This site on the C2 tensin-type domain of human cyclin-G-associated kinase poses a mixed chemical problem. It is built mostly of loops, where long, positively charged lysines and arginines sit among polar groups and hydrophobic side chains. A binder has to cover the greasy parts while compensating the charges it takes out of water. The binder here is an antibody Fv, followed through a ranked series of variants.

Target: SKPILVRAVVMTPVPLFSKQRSGCRPFCEVYVGDERVASTSQEYDKMRDFKIEDGKAVIPLGVTVQGDVLIVIYHARSTLGGRLQAKMASMKMFQIQFHTGFVPRNATTVKFAKYDLDACDIQEKYPDLFQVNLEVEVE

Starting Fv: VH: QVELVQSGAEVKKPGESLKISCKGSGYDVLLSWIGWVRQAPGKGLEWMGEIYLSTSLIEYSPSFQGQVTISADKSISTAYLQWSSLKASDTAMYYCARTHRDTYVYAYWGQGTLVTVSS VL: DIALTQPASVSGSPGQSITISCTGTSSDVRLDEFASWYQQHPGKAPKLMIYEVSDRPSGVSNRFSGSKSGNTASLTISGLQAEDEADYYCSSYVYSRFITVFGGGTKLTVL

Computed backbone of the complex, before any changes:
């Protein structure tokens, strides 16, 4: 199979994971096989907080992957006592899996519809037309 | 400093209406949830519901939905708990409590409002 | 039907350690993520002691610790002191339902 550059994870519209259901503060981890090859986790304040009026939530990446790929998407929450350590609480939103060998050579996106997502008890958090697009470059 | 100040104790008769208040102060009070928690004499804590002050989004406990009304006036950072017709079984201490921003726990509590409903 | 189950009472002697358990009755309750514990002395408002299973707010003694096993959360108080005599409530946010629940409470007696 050929390497694929994953440029971004795009969620459309913004999933409503904040308690007040206003949007989400997303980050992700990317795995190839059993190895984590990328993480966009940062300090709570440095991660973008997307609101529903933003239209979409975008997690920029720049990771080249090959083979079996797992991307796990999280929502970040602040902690009560953050002055001692920048501890961030997180909540798994969903995960997606694909094999790079099945991505067409001229593809610029890989799309996942709401019902293709491996998500536990969070279907109520997603609008009916929710989708995830991976922006990619195939080598 | 974060504070929650509740209205004073109430003595009422069955069938009367009542509205009690919880005024919040401190940074980011509008970006928090104010919850109402009932404690009947000698009993435990019962979550009644909560309101997000900036938008007035409300969640009720299934046990209390339709039994009380939660509301807010964000211009004065105040949440309310209201009964249209009190029952003797509404006799209890009522606490308001506030989350810290987008957390899921009540970090700050009011002093409580004692409501006594008797003939 | 969503509930949190606690023992009605526990007791210990000064200097000992005690543990209070809290078990969810439904898989919708995620005590391994959302468990919190409140202390309430007679006539006083509850005070948050533990949140998110094991974290302590500023100002809470390190004698109070939280832990989990499956859908059971535990509060452990080490070096028990007379002032620890109070009611203790576990609580959890139930993410699937957008509600908060409290356990029935545990009365701690220091003998």

The structures and binding effects may be plausible, but all are computed rather than measured. H: and L: mark the binder's heavy and light chains, and target residues carry no prefix. Numbering runs sequentially along each chain, without an antibody scheme. Each mutant is made from, and compared with, the working design, meaning the best so far.

The first mutant combines H:Trp33Phe, H:Thr103Val and L:Tyr95Asp. In CDR-H1, H:Trp33 lies against Lys19 and Gln20, and in CDR-H3, H:Thr103 touches Leu80. In CDR-L3, L:Tyr95 hydrogen-bonds to the Phe17 backbone and rests on Met91 and Lys125. Predicted binding for these swaps vs. the starting design: probably weaker. The phenylalanine keeps the tryptophan's partners, and the valine spans Ser78, Thr79 and Leu80. The aspartate stays on Met91 and trades the Phe17 bond for a salt bridge to Lys125. Losing the threonine hydroxyl beside a polar loop may be costly, but no swap is isolated, and none is kept.

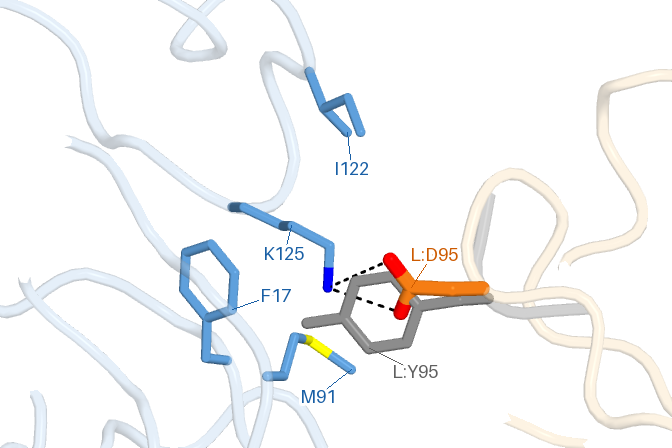
L:Tyr95Asp, with the old side chain in gray, the new one in orange, and target residues Phe17, Met91, Ile122 and Lys125 in blue. Throughout, dashed lines are the polar contacts of just the one model drawn; the discussion ignores those that don't recur across predictions.

Next, L:Tyr95Asp alone removes the ring that meets Phe17, Met91 and Lys125. Should the binder carry this swap, its affinity is expected to hold steady. The aspartate touches Ile122 and pairs with Lys125, so a salt bridge may roughly repay the lost packing and backbone bond. The working design keeps tyrosine.

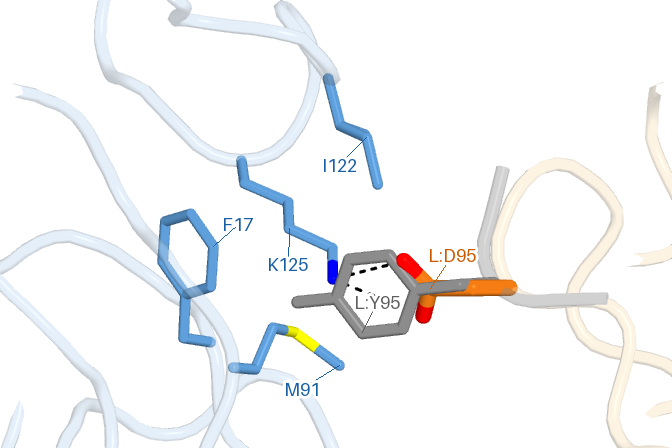
L:Tyr95Asp beside the target's Phe17, Met91, Ile122 and Lys125.

H:Trp33Phe now comes with L:Glu33Gln. The tryptophan covers Lys19 and Gln20, while the CDR-L1 glutamate has no lasting target contact. With these swaps, modelled affinity increases. H:Phe33 holds the same partners, and L:Gln33 only grazes Arg77, Ser90 and Met91. Nearby, H:Asp102 reaches Gln20, and H:Thr103 meets Thr79 and bonds through its backbone to Lys19. The smaller ring may let CDR-H3 settle closer, though the glutamine could also contribute. Both swaps enter the working design.

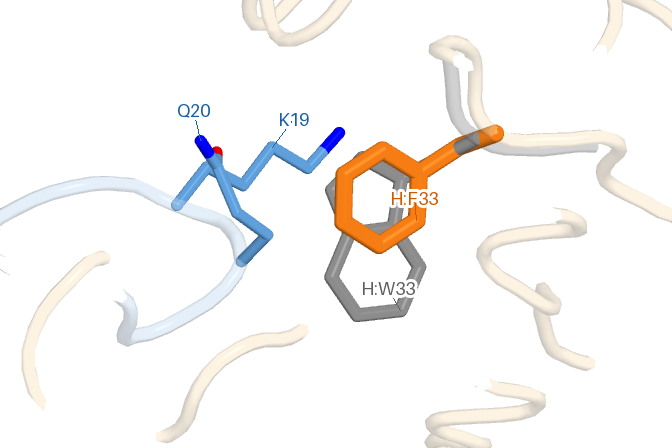
H:Trp33Phe with the target's Lys19 and Gln20.

H:Thr103Tyr replaces a residue that sits against Ser78 and Thr79 and makes that backbone bond to Lys19. Predicted affinity after the swap: reduced. The tyrosine stretches from Ser78 to Gly81, hydrogen-bonding to Ser78 and the backbones of Thr79 and Gly81. However, the Lys19 bond goes, and H:Asp102 loses Gln20 and Ser78. The bulky ring seems to displace interactions worth more than those it adds. Threonine stays.

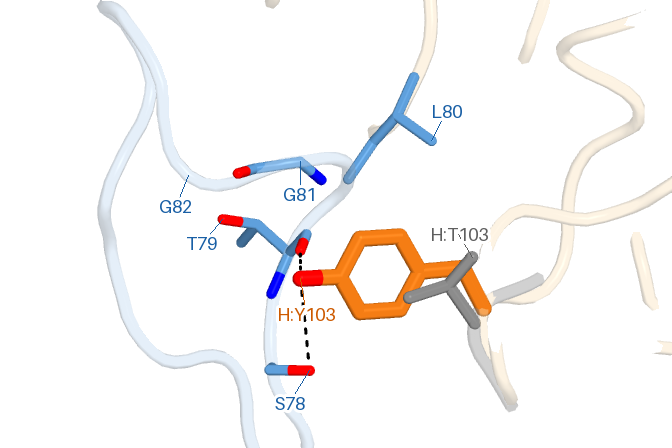
H:Thr103Tyr along the target's Ser78, Thr79, Leu80, Gly81 and Gly82.

The next mutant carries H:Arg101Gly, H:Ala107Pro and L:Tyr95Asp. In CDR-H3, H:Arg101 has no settled partner and H:Ala107 touches Leu80. L:Tyr95 bonds to the Phe17 backbone and lies among Phe17, Met91, Ile122 and Lys125. Computed binding vs. the working design: stronger. The glycine brushes Ser78, the proline keeps Leu80, and the aspartate pairs with Lys125. H:Tyr104 gains Met91, although CDR-H3 loses hydrogen bonds to Ser78 and Lys19. Since L:Tyr95Asp was neutral alone, the heavy-chain pair is the likelier source, perhaps by reshaping the loop or removing positive charge near a basic site. All three are carried forward.

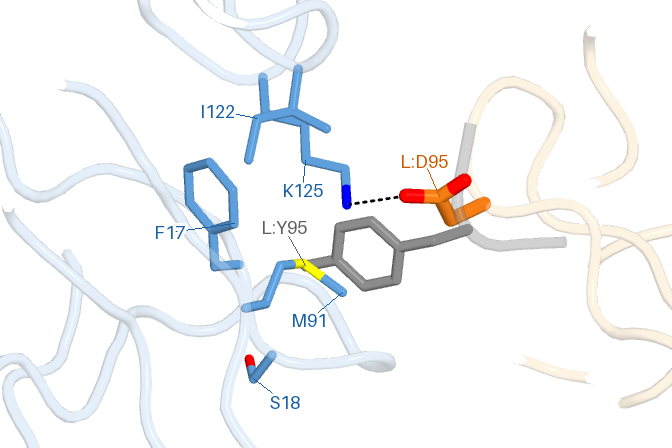
L:Tyr95Asp among the target's Phe17, Ser18, Met91, Ile122 and Lys125.

H:Phe33Trp, L:Arg30Gly and L:Asp95Tyr follow together. The phenylalanine contacts Lys19 and Gln20, the CDR-L1 arginine has no regular partner, and the aspartate pairs with Lys125. Should the binder carry these swaps, its predicted affinity will stay about level. Tryptophan keeps the same neighbours, and glycine remains unengaged. Tyrosine rests on Met91 and Lys125, bonding to that lysine and the Phe17 backbone. Elsewhere H:Asp102 gains hydrogen bonds, while H:Leu57 leaves Arg21 and both H:Tyr104 and L:Phe34 leave Met91. Gains and losses may cancel, and the working design stands.

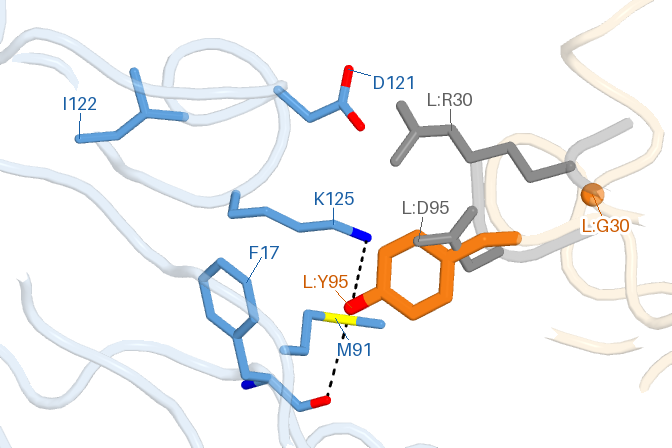
L:Asp95Tyr and L:Arg30Gly with the target's Phe17, Met91, Asp121, Ile122 and Lys125.

H:Phe33Asp and H:Pro107Met replace the ring over Lys19 and Gln20 and the proline against Leu80. In the event of both swaps, affinity is predicted to decrease sharply. No reliable bound arrangement emerges, so there are no contacts to explain the result. A short carboxylate may be a poor substitute for an aromatic face, and methionine may loosen CDR-H3. Neither is kept.

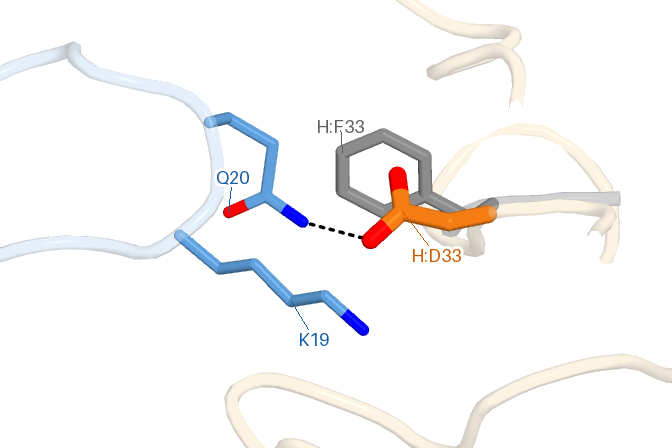
H:Phe33Asp with the target's Lys19 and Gln20.

L:Asp95Tyr by itself exchanges the salt-bridge partner of Lys125 for a ring. Modelled affinity after the swap: essentially unchanged. The tyrosine leans on Met91 and Lys125, while H:Tyr104 and L:Phe34 again release Met91. This position seems able to use either the lysine's charge or the hydrocarbon surface around it. Aspartate remains.

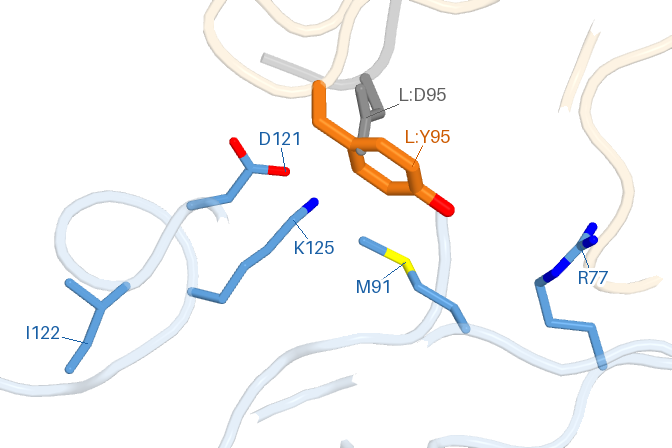
L:Asp95Tyr near the target's Arg77, Met91, Asp121, Ile122 and Lys125.

Another mutant joins H:Phe33Gln, H:Thr103Tyr and L:Ser96Tyr. The phenylalanine covers Lys19 and Gln20, the threonine now only skims Lys19, Arg77, Ser78 and Leu80, and the CDR-L3 serine has no consistent contact. Predicted binding vs. the working design: weaker. Glutamine hydrogen-bonds to Lys19, H:Tyr103 lies along Ser78 to Leu80, and L:Tyr96 just reaches Ile122 and Glu124. Other residues lose their hold on Arg21, Leu80 and Met91. The missing phenylalanine ring may matter, and H:Thr103Tyr was already unfavorable alone, but their shares cannot be separated. The mutant is set aside.

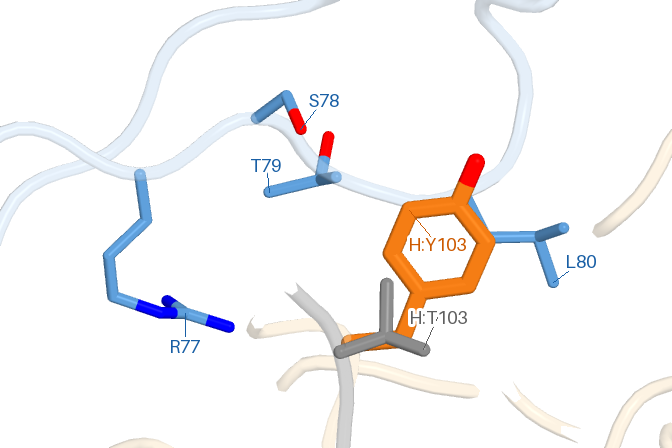
H:Thr103Tyr beside the target's Arg77, Ser78, Thr79 and Leu80.

H:Phe33Trp alone enlarges the ring facing Lys19 and Gln20. Should the binder carry it, computed affinity will probably fall. Tryptophan touches the same residues, and some contacts form elsewhere, but H:Leu57 loses Arg21, as it did when this swap came in combination. The larger ring may nudge its neighbours, though the starting design held that contact with tryptophan present. Phenylalanine stays.

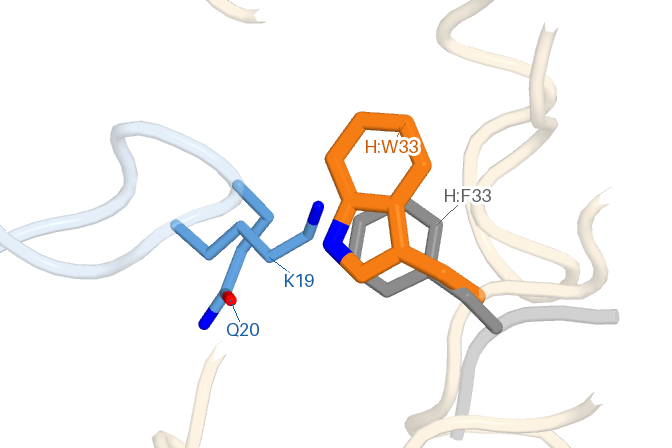
H:Phe33Trp facing the target's Lys19 and Gln20.

H:Asp102Glu lengthens a CDR-H3 acid that makes only glancing contact with Ser18, Lys19, Tyr44 and the stretch from His75 to Ser78. With this swap, affinity is expected to increase. The glutamate settles against Gln20, with no new salt bridge. The charge is unchanged, so the extra methylene plausibly supplies the reach for firmer packing. It joins the working design.

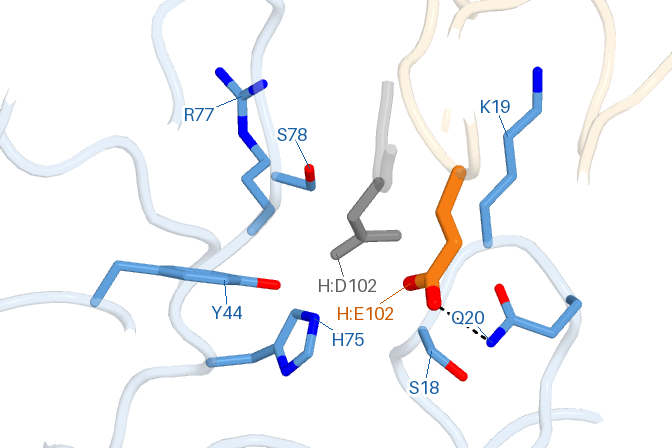
H:Asp102Glu among the target's Ser18, Lys19, Gln20, Tyr44, His75, Arg77 and Ser78.

H:Phe33Glu and H:Glu102Leu alter residues that both touch Gln20, with the phenylalanine also covering Lys19. Predicted affinity after the pair: greatly reduced. H:Glu33 nevertheless keeps both partners, adding a salt bridge to Lys19 and a hydrogen bond to Gln20, and H:Leu102 still meets Gln20. H:Leu57 loses Arg21, and H:Pro107 loses Leu80. Lys19 already has a partner in H:Glu50, so burying another acid may cost more in lost hydration than it returns. The leucine may share the blame, and both swaps are dropped.

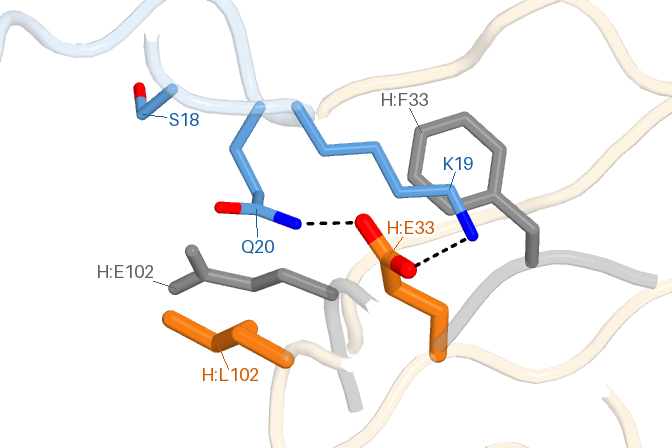
H:Glu102Leu and H:Phe33Glu with the target's Ser18, Lys19 and Gln20.

H:Glu102Asp, H:Val105Glu and L:Asp95Tyr come as a set. The glutamate rests on Gln20, the CDR-H3 valine on Leu80, and the aspartate on Met91 while pairing with Lys125. Modelled binding vs. the working design: about equivalent. H:Asp102 hydrogen-bonds to Ser78, H:Glu105 scarcely reaches Leu80, and L:Tyr95 regains the Phe17 backbone bond and broad packing. H:Tyr27, H:Asp28 and H:His100 engage Arg83, which may offset the shortening at H:102. The working design is unchanged.

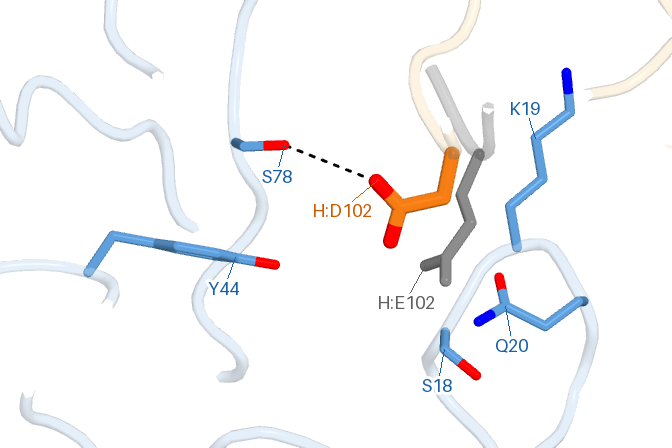
H:Glu102Asp near the target's Ser18, Lys19, Gln20, Tyr44 and Ser78.

L:Glu52Trp, in CDR-L2, replaces an acid that forms a salt bridge with Arg77 and touches Thr79. Should the binder carry this swap, its predicted affinity will fall steeply. Tryptophan lies against Arg77 and bonds to the Ser78 backbone, but cannot balance the arginine's charge. H:Tyr104 also loses Arg77, the bridge from L:Asp95 to Lys125 breaks, and L:Asp28 approaches the like-charged Asp121. Lost charge pairing and added bulk likely disturb the wider interface. Glutamate stays.

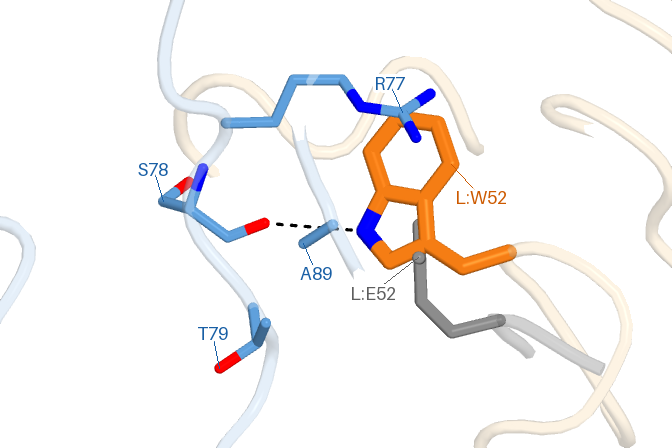
L:Glu52Trp beside the target's Arg77, Ser78, Thr79 and Ala89.

The best design overall carries H:Trp33Phe, H:Arg101Gly, H:Asp102Glu, H:Ala107Pro, L:Glu33Gln and L:Tyr95Asp. It is predicted to bind far more strongly than the start, with moderate confidence in the modelled interface.

Final Fv: VH: QVELVQSGAEVKKPGESLKISCKGSGYDVLLSFIGWVRQAPGKGLEWMGEIYLSTSLIEYSPSFQGQVTISADKSISTAYLQWSSLKASDTAMYYCARTHGETYVYPYWGQGTLVTVSS VL: DIALTQPASVSGSPGQSITISCTGTSSDVRLDQFASWYQQHPGKAPKLMIYEVSDRPSGVSNRFSGSKSGNTASLTISGLQAEDEADYYCSSYVDSRFITVFGGGTKLTVL

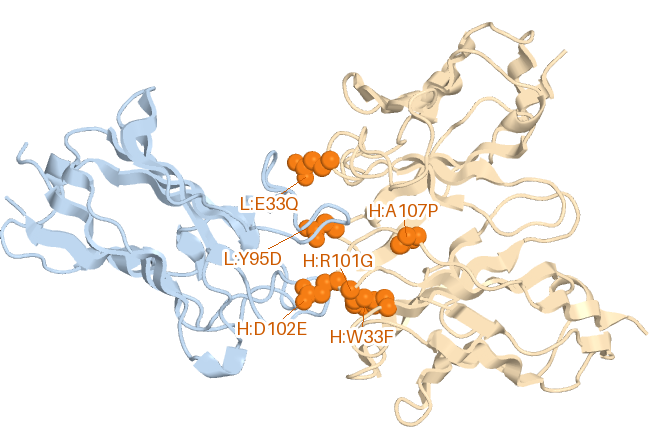
The whole final complex, with the target in pale blue, the binder in pale orange, and side chains that differ from the start as orange spheres.

The predictions favor acids placed opposite the target's basic residues: H:Glu50 at Lys19, H:Glu59 at Arg21 and L:Glu52 at Arg77, though only the last is tested by a swap. At Lys125, aspartate and tyrosine serve about equally at L:95. Over Lys19 and Gln20 they favor an aromatic H:33, probably phenylalanine ahead of tryptophan, with glutamate at H:102 reaching Gln20. A small polar threonine suits H:103, beside H:Tyr104 on Lys19 and Arg77. Leu80 is surrounded by H:His100, H:Val105, H:Pro107 and L:Tyr51, with the proline and H:Gly101 supported only in combination. The predictions argue against tyrosine at H:103, against trading the L:52 acid for a bulky ring and, from combined swaps only, against an acid or amide at H:33, even where the new side chain adds hydrogen bonds.